# Designing a nanobody against a RelE/ParE family toxin

The starting design is a 124-residue nanobody (VHH) that sets all three CDR loops against its target, a type II toxin-antitoxin system RelE/ParE family toxin from Pseudomonadota. All structures and binding outcomes here are computed predictions, not laboratory measurements.

Target sequence: MRLVWSAMARNDRLRIMTVVAQDNPAAAVALDEAFRDKARRAARNPRLYKPGRCIETHEIVVTPNYVMIYQVQEDEVEILRILHARQQWP

Starting design: QVQLVESGGGLVQAGGSLKVSCAASGRTYGYGFMAWFRQAPGKEREFVSGILRSGSTEYADSVKGRFTISRDNTKNTVSLQMDSLKPEDTAVYYCAAGLLIRGFGGFRIEVDYWGQGTQVTVSS

Modelled complex:
Amino acid sequence: MRLVWSAMARNDRLRIMTVVAQDNPAAAVALDEAFRDKARRAARNPRLYKPGRCIETHEIVVTPNYVMIYQVQEDEVEILRILHARQQWP
Amino acid sequence: QVQLVESGGGLVQAGGSLKVSCAASGRTYGYGFMAWFRQAPGKEREFVSGILRSGSTEYADSVKGRFTISRDNTKNTVSLQMDSLKPEDTAVYYCAAGLLIRGFGGFRIEVDYWGQGTQVTVSS
């Protein structure tokens, strides 16, 4: 399936990369590559990852600290958000 | 960024009806949860109604039985039909796109995109 990143998800990637790179540039690169690679896996097999806490979405645990939220459309997987697992979201 | 544009607001007498519509451009129409919020002067913005991609709907208790949310996939619009309007329904109505999260004891909405709002005024 085609992989699409929402505007919010692209902003999430940039924000996370910026924050992590302040402490460890190599870790920031590795993390962003993990986001990309897991998103590409979801596009190849949209049902690989289980339904998430957000209704009618799927959730990818990338690390203990980061999750990606995606939805599946007719011919696309869209990454909606990347969230920090320990930050409050209900 | 994708825009949400509301229309259809106006002045109506109590007991009357009004329909507000939200045109979603780009990819926002297919976003997880599309919703209407409203904000009366001096009050916090509150959830009114929302609709999932599946067509499943949610309503605030205060509007159940009076308001009906719907979507039109050919026009990429989400509409709110408001019947039996009361003066307390007077507010700016906002279209929103975001995520519906089932939490302990209820649900929460994380809004990612807001429209600019349309004024609805219900005279007594």
């Amino acid at each position: 399936m085609r992989l699409v990143w929402s505007a919010m998800a692209r902003n999430d990637r940039l924000r996370i990369m910026t924050v992590v790179a302040q402490d460890n540039p190599a870790a920031a690169v590795a993390l962003d590559e993990a986001f990309r690679d897991k998103a590409r896996r979801a596009a190849r097999n949209p049902r690989l990852y289980k339904p998430g806490r957000c209704i009618e979405t799927h959730e990818i645990v990338v690390t203990p600290n980061y999750v990606m939220i995606y939805q599946v459309q007719e011919d696309e997987v869209e990454i909606l958000r990347i969230l920090h697992a320990r930050q409050q979201w209900p | 960024q994708v825009q949400l544009v509301e229309s259809g607001g106006g002045l109506v007498q109590a007991g009357g009806s009004l329909k507000v519509s939200c045109a979603a451009s780009g990819r926002t129409y297919g976003y997880g949860f599309m919703a209407w919020f409203r904000q009366a002067p001096g009050k916090e913005r509150e959830f009114v109604s929302g609709i999932l991609r599946s067509g499943s709907t949610e309503y605030a208790d205060s509007v159940k039985g009076r308001f009906t949310i719907s979507r039109d996939n050919t026009k990429n619009t989400v509409s709110l039909q408001m019947d039996s309007l009361k003066p307390e329904d007077t507010a700016v109505y906002y279209c929103a796109a975001g995520l519906l999260i089932r939490g302990f004891g209820g649900f929460r909405i994380e809004v990612d995109y807001w429209g600019q709002g349309t004024q609805v005024t219900v005279s007594s």

Residues are numbered sequentially along each chain, not by an antibody scheme. CDR1 lies against the target's strands at Q71 and L80, while CDR2 meets a target loop at I55 and E56. CDR3 follows that loop and also reaches target M8, R81, W89 and P90.

Each design is made from, and compared with, the best so far, called the baseline.

## S54→K / L99→Y

Binder S54 hydrogen-bonds to target E56 through backbone and side chain, and binder L99 rests against target C54. How do lysine and tyrosine fare in their places?

Prediction: Predicted binding is reduced, and the baseline stays. No reliable pose emerges, so contacts cannot explain why.

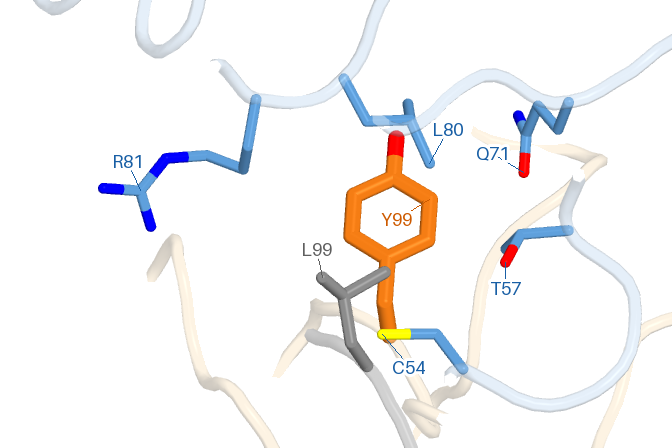
L99→Y laid onto the earlier pose, with the old side chain gray, the new one orange, and target C54, L80 and R81 blue. Here and below, any dashes link polar atoms that lie close in one sampled model; the text follows the consensus of the predictions, so the two can differ.

## L52→I / S54→P

Binder L52 lies against target I55 and E56, and binder S54 bonds to the same glutamate. What follows from isoleucine and proline here?

Prediction: The calculation strongly disfavors the pair and finds no dependable pose. Proline restricts the backbone and lacks an amide hydrogen, which may disturb CDR2, though neither change is tested alone.

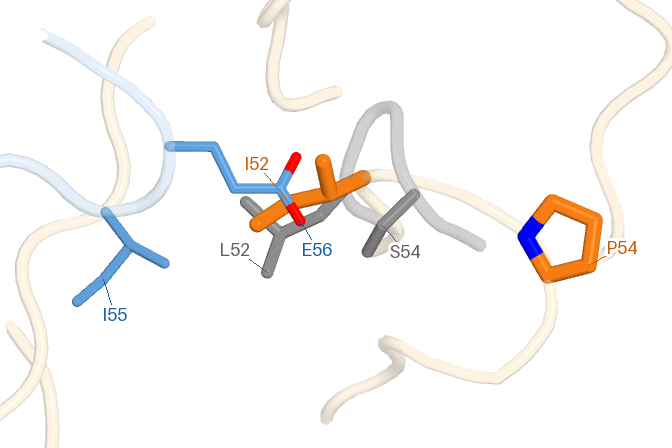
L52→I / S54→P laid onto the earlier pose, beside target I55 and E56.

## I101→F / E110→L

In CDR3, I101 touches target C54, W89 and P90, while binder E110 has no consistent partner. What do phenylalanine and leucine do?

Prediction: Predicted binding is improved, and this design becomes the baseline. Binder F101 keeps those contacts and adds target R53 and I69, binder L110 meets target L83, and binder R102 pairs its backbone with that of target R53. Together the changes probably bury more nonpolar surface.

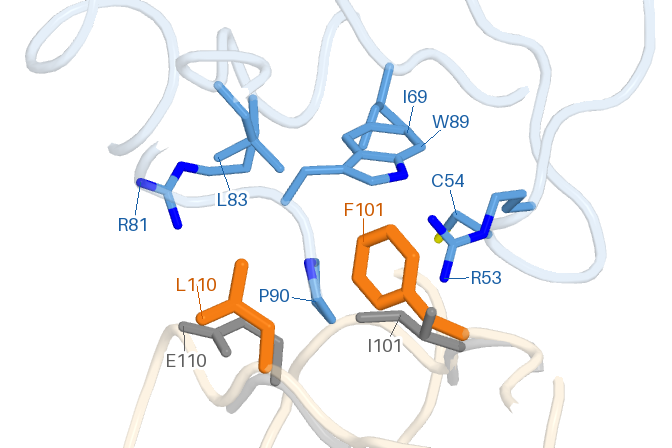
I101→F / E110→L among target R53, C54, I69, L83, W89 and P90.

## Y31→V / L99→S

Binder Y31 covers target L80, and binder L99 now touches target C54 and R81. How does the interface respond to valine and serine?

Prediction: Predicted binding is greatly reduced, with no trustworthy pose. Both replacements are smaller and may leave nonpolar surface uncovered.

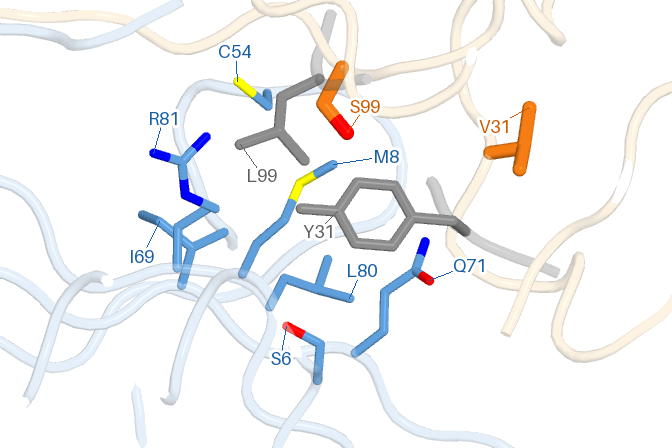
Y31→V / L99→S near target C54, L80 and R81.

## R53→W / D112→T

Binder R53 hydrogen-bonds to target E56, Q71, V72 and Q73. Binder D112 touches target M8 and forms a salt bridge with target R81. What happens with tryptophan and threonine?

Prediction: This design is strongly disfavored by the calculation, and its placement is uncertain. Neutral threonine cannot form the salt bridge, and the bulky indole may fit poorly; either could matter.

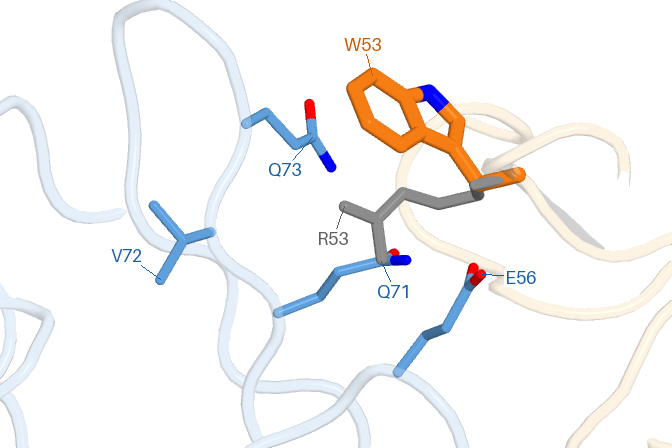
Binder R53→W beside target E56, Q71, V72 and Q73.

## F101→I / F107→E

Binder F101 sits among target R53, C54, I69, W89 and P90, whereas binder F107 makes no lasting target contact. What if they become isoleucine and glutamate?

Prediction: Predicted binding is sharply reduced, and no clear pose forms. Losing the ring at 101 may loosen the packing, while F107 might help shape CDR3.

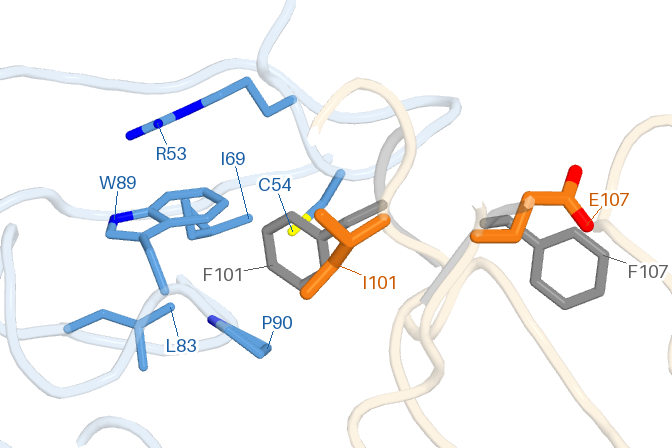
F101→I / F107→E with target C54, I69, W89 and P90.

## L52→P / L110→Y

Binder L52 contacts target I55 and E56, and binder L110 contacts target L83. How do proline and tyrosine compare?

Prediction: The calculation heavily disfavors them. Binder P52 keeps only target I55, while binder Y110 shifts to target C54, W89 and P90, hydrogen-bonding to the P90 backbone. Binder F101 loses target C54 and I69, suggesting that tyrosine crowds it, and binder G30 loses its bond to target Q71.

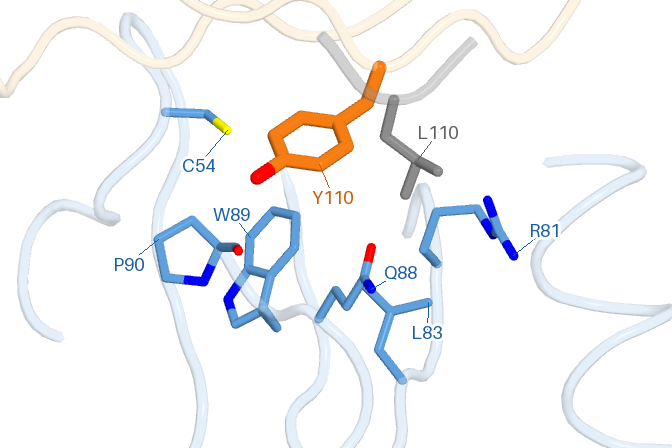
L110→Y near target C54, L83, W89 and P90.

## G32→P / G103→L

The backbone of binder G32 hydrogen-bonds to target Q71, and binder G103 has no regular contact. What comes of proline and leucine?

Prediction: The pair is favored by the calculation and carried into the baseline. Binder P32 trades the hydrogen bond for packing against target T57, Q71 and L80, and binder L103 reaches target P90. Replacing glycines may both fill space and stiffen the loops.

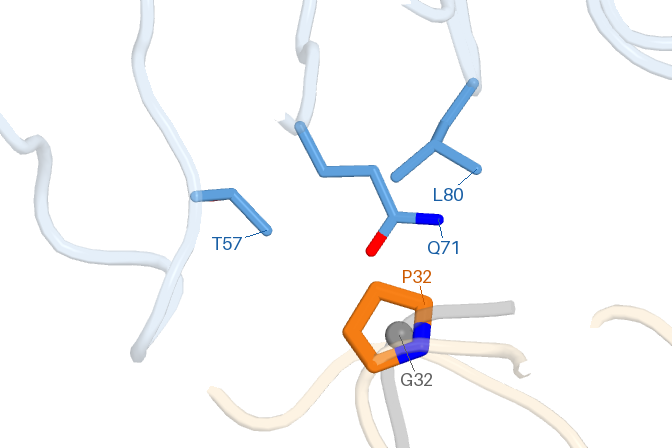
G32→P beside target T57, Q71 and L80.

## P32→T / S54→R

Binder P32 nestles against target T57, Q71 and L80, while binder S54 bonds to target E56. Where do threonine and arginine lead?

Prediction: Predicted binding is reduced. Binder T32 touches target E56, T57 and Q71 but leaves L80. Binder R54 lies against target E56, bonding only through its backbone, and binder R27 switches its salt bridge from target E78 to E76. Losing proline's fit is a plausible cause.

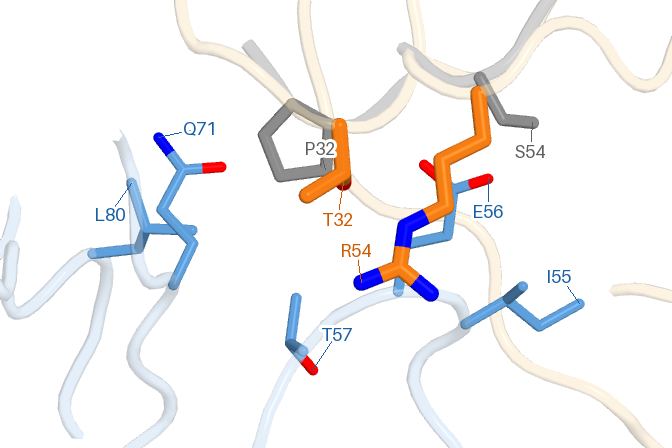
P32→T / S54→R with target E56, T57, Q71 and L80.

## R53→T / R108→D

Binder R53 bonds to target Q71 and Q73 by its side chain and to target E56 by its backbone. Binder R108 touches target P90. What is the effect of threonine and aspartate?

Prediction: Predicted binding is essentially unchanged, so the baseline stays. Binder T53 keeps only the backbone bond, binder D108 still touches target P90, and binder G30 loses its bond to target Q71. Neither arginine appears essential.

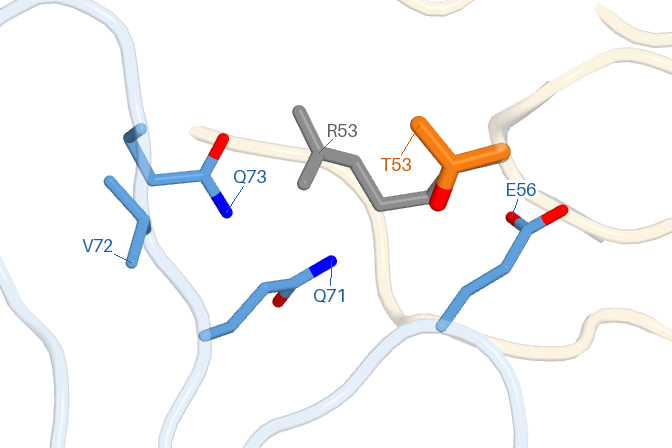
Binder R53→T near target E56, Q71 and Q73.

## L99→D / F101→I

Binder L99 and F101 share target C54, and the ring also meets target W89 and P90. How do aspartate and isoleucine fare?

Prediction: The calculation strongly disfavors this design, leaving no reliable pose. A charge in a nonpolar patch is probably costly, and this is another large loss involving F101→I, though again with a second change.

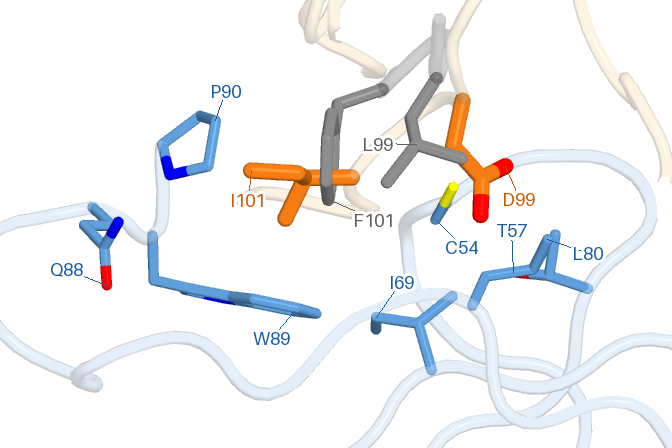
L99→D / F101→I laid onto the earlier pose, near target C54, W89 and P90.

## G30→Y / L52→H

Binder G30 makes a backbone hydrogen bond to target Q71, and binder L52 rests on target I55 and E56. What do tyrosine and histidine bring?

Prediction: Predicted binding is greatly reduced. Binder Y30 adds packing and a backbone bond to target Q73, while binder H52 keeps only target I55. Binder Y29 loses target Q73 and E76, and binder R53 its bond to target Q73. The rings may displace neighbors, but the contacts do not single out a cause.

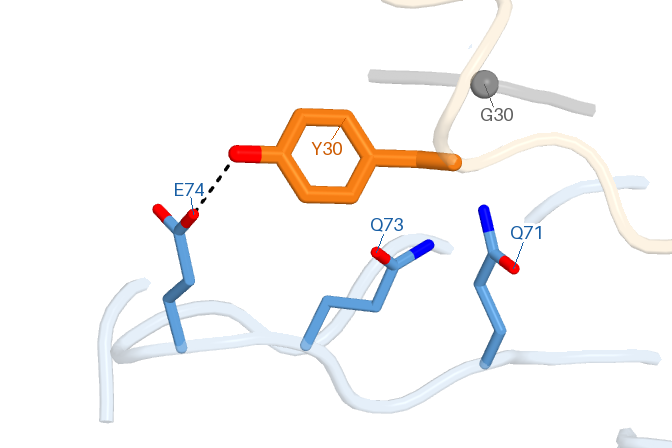
G30→Y beside target Q71, Q73 and E74.

## R53→T / Y113→M

Binder R53 bonds to target E56, Q71 and Q73, and binder Y113 leans on M8 in a target helix. What results from threonine and methionine?

Prediction: The pair is heavily disfavored by the calculation. Binder T53 keeps only its backbone bond to target E56, and binder M113 finds no stable contact. Since R53→T is tolerated alongside R108→D, losing the tyrosine is the likelier cause.

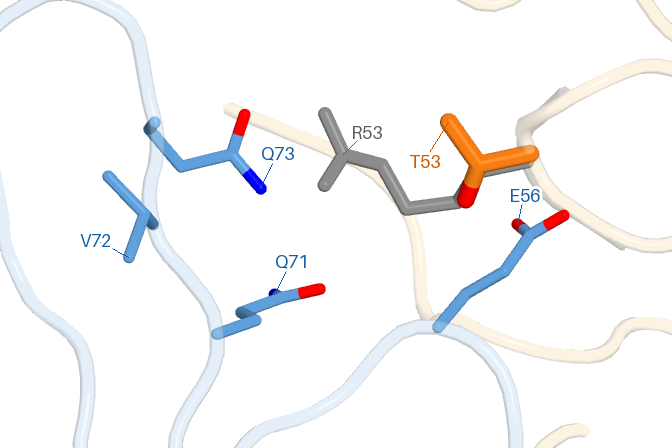
Binder R53→T with target E56, Q71, V72 and Q73.

## S54→R / L103→D

Binder S54 hydrogen-bonds to target E56, and binder L103 touches target P90. What happens when both become charged?

Prediction: Predicted binding is about the same, and neither change is kept. Binder R54 holds the backbone bond and lies against target E56, while binder D103 only grazes target R53. The leucine seems dispensable, and the result points toward P32→T as the problem in P32→T / S54→R.

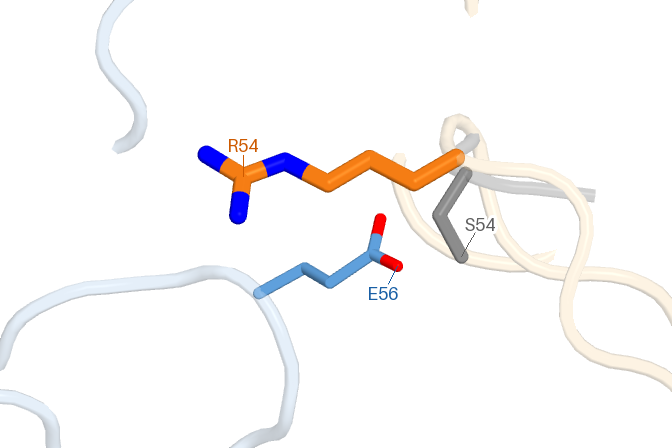
S54→R beside target E56.

## L52→R / S54→E

Binder L52 meets target I55 and E56, and binder S54 bonds to the latter. How are arginine and glutamate received?

Prediction: The calculation has no clear preference, so the baseline stands. Binder R52 touches target I55, and binder E54 keeps the backbone bond to target E56 despite their like charges. That bond may matter more than the side chain carrying it.

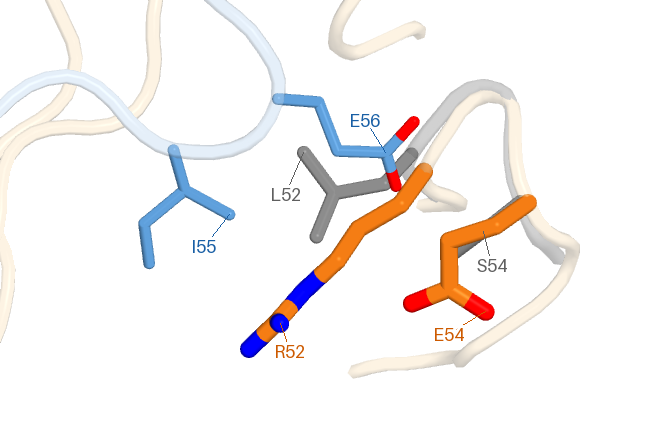
L52→R / S54→E next to target I55 and E56.

## G30→R / S54→D

Binder G30 bonds through its backbone to target Q71, and binder S54 bonds to target E56. What do arginine and aspartate do?

Prediction: Predicted binding is roughly unchanged, and the baseline remains. Binder R30 adds packing and a backbone bond to target Q73, as binder Y29 loses target Q73 and E76. Binder D54 keeps its backbone bond but brings negative charge near target E56. Binder R53 and R27 gain salt bridges to target E56 and E76, respectively, so gains and losses may cancel.

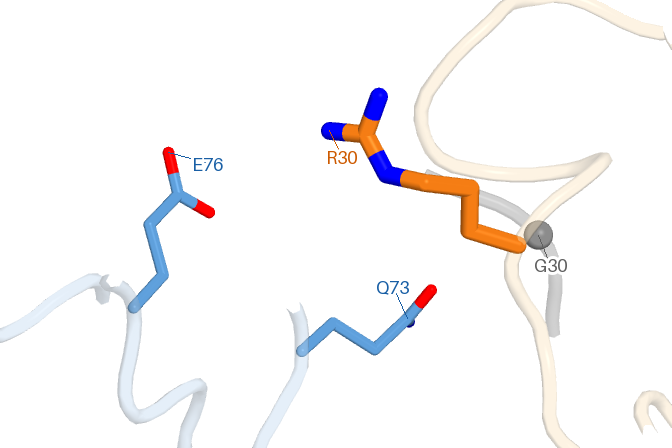
G30→R near target Q73 and E76.

## What this target wants from a binder

The best design carries G32→P / I101→F / G103→L / E110→L. Its predicted binding is greatly improved over the start, with moderate confidence in the modelled interface.

Final design: QVQLVESGGGLVQAGGSLKVSCAASGRTYGYPFMAWFRQAPGKEREFVSGILRSGSTEYADSVKGRFTISRDNTKNTVSLQMDSLKPEDTAVYYCAAGLLFRLFGGFRILVDYWGQGTQVTVSS

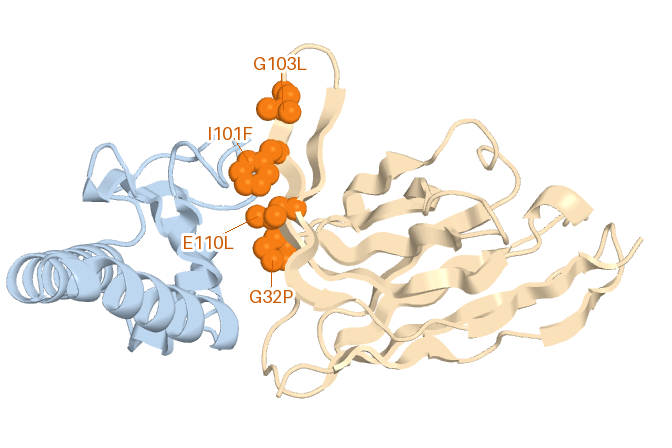
The final complex, with the target pale blue, the binder pale orange and changed side chains as orange spheres.

The predictions favor a nonpolar CDR3 face: leucine at 99 against target C54, phenylalanine at 101 against target C54, W89 and P90, and leucine at 110 against target L83. They also favor binder Y31 and P32 over target L80, binder Y113 on target M8, and binder D112 beside target R81. Because changes come in pairs, these individual roles are inferred.

Binder R53, S54, L100 and R102 hold the target loop from R53 to E56 through backbone hydrogen bonds. Some side chains have latitude: binder position 54 accepts arginine, glutamate or aspartate in certain pairings, as 103 and 108 accept aspartate.

The calculation disfavors designs with proline at binder 52 or 54, aromatic rings at 30, 52, 53 or 110, polar replacements at 99, or smaller side chains at 31, 101 or 113.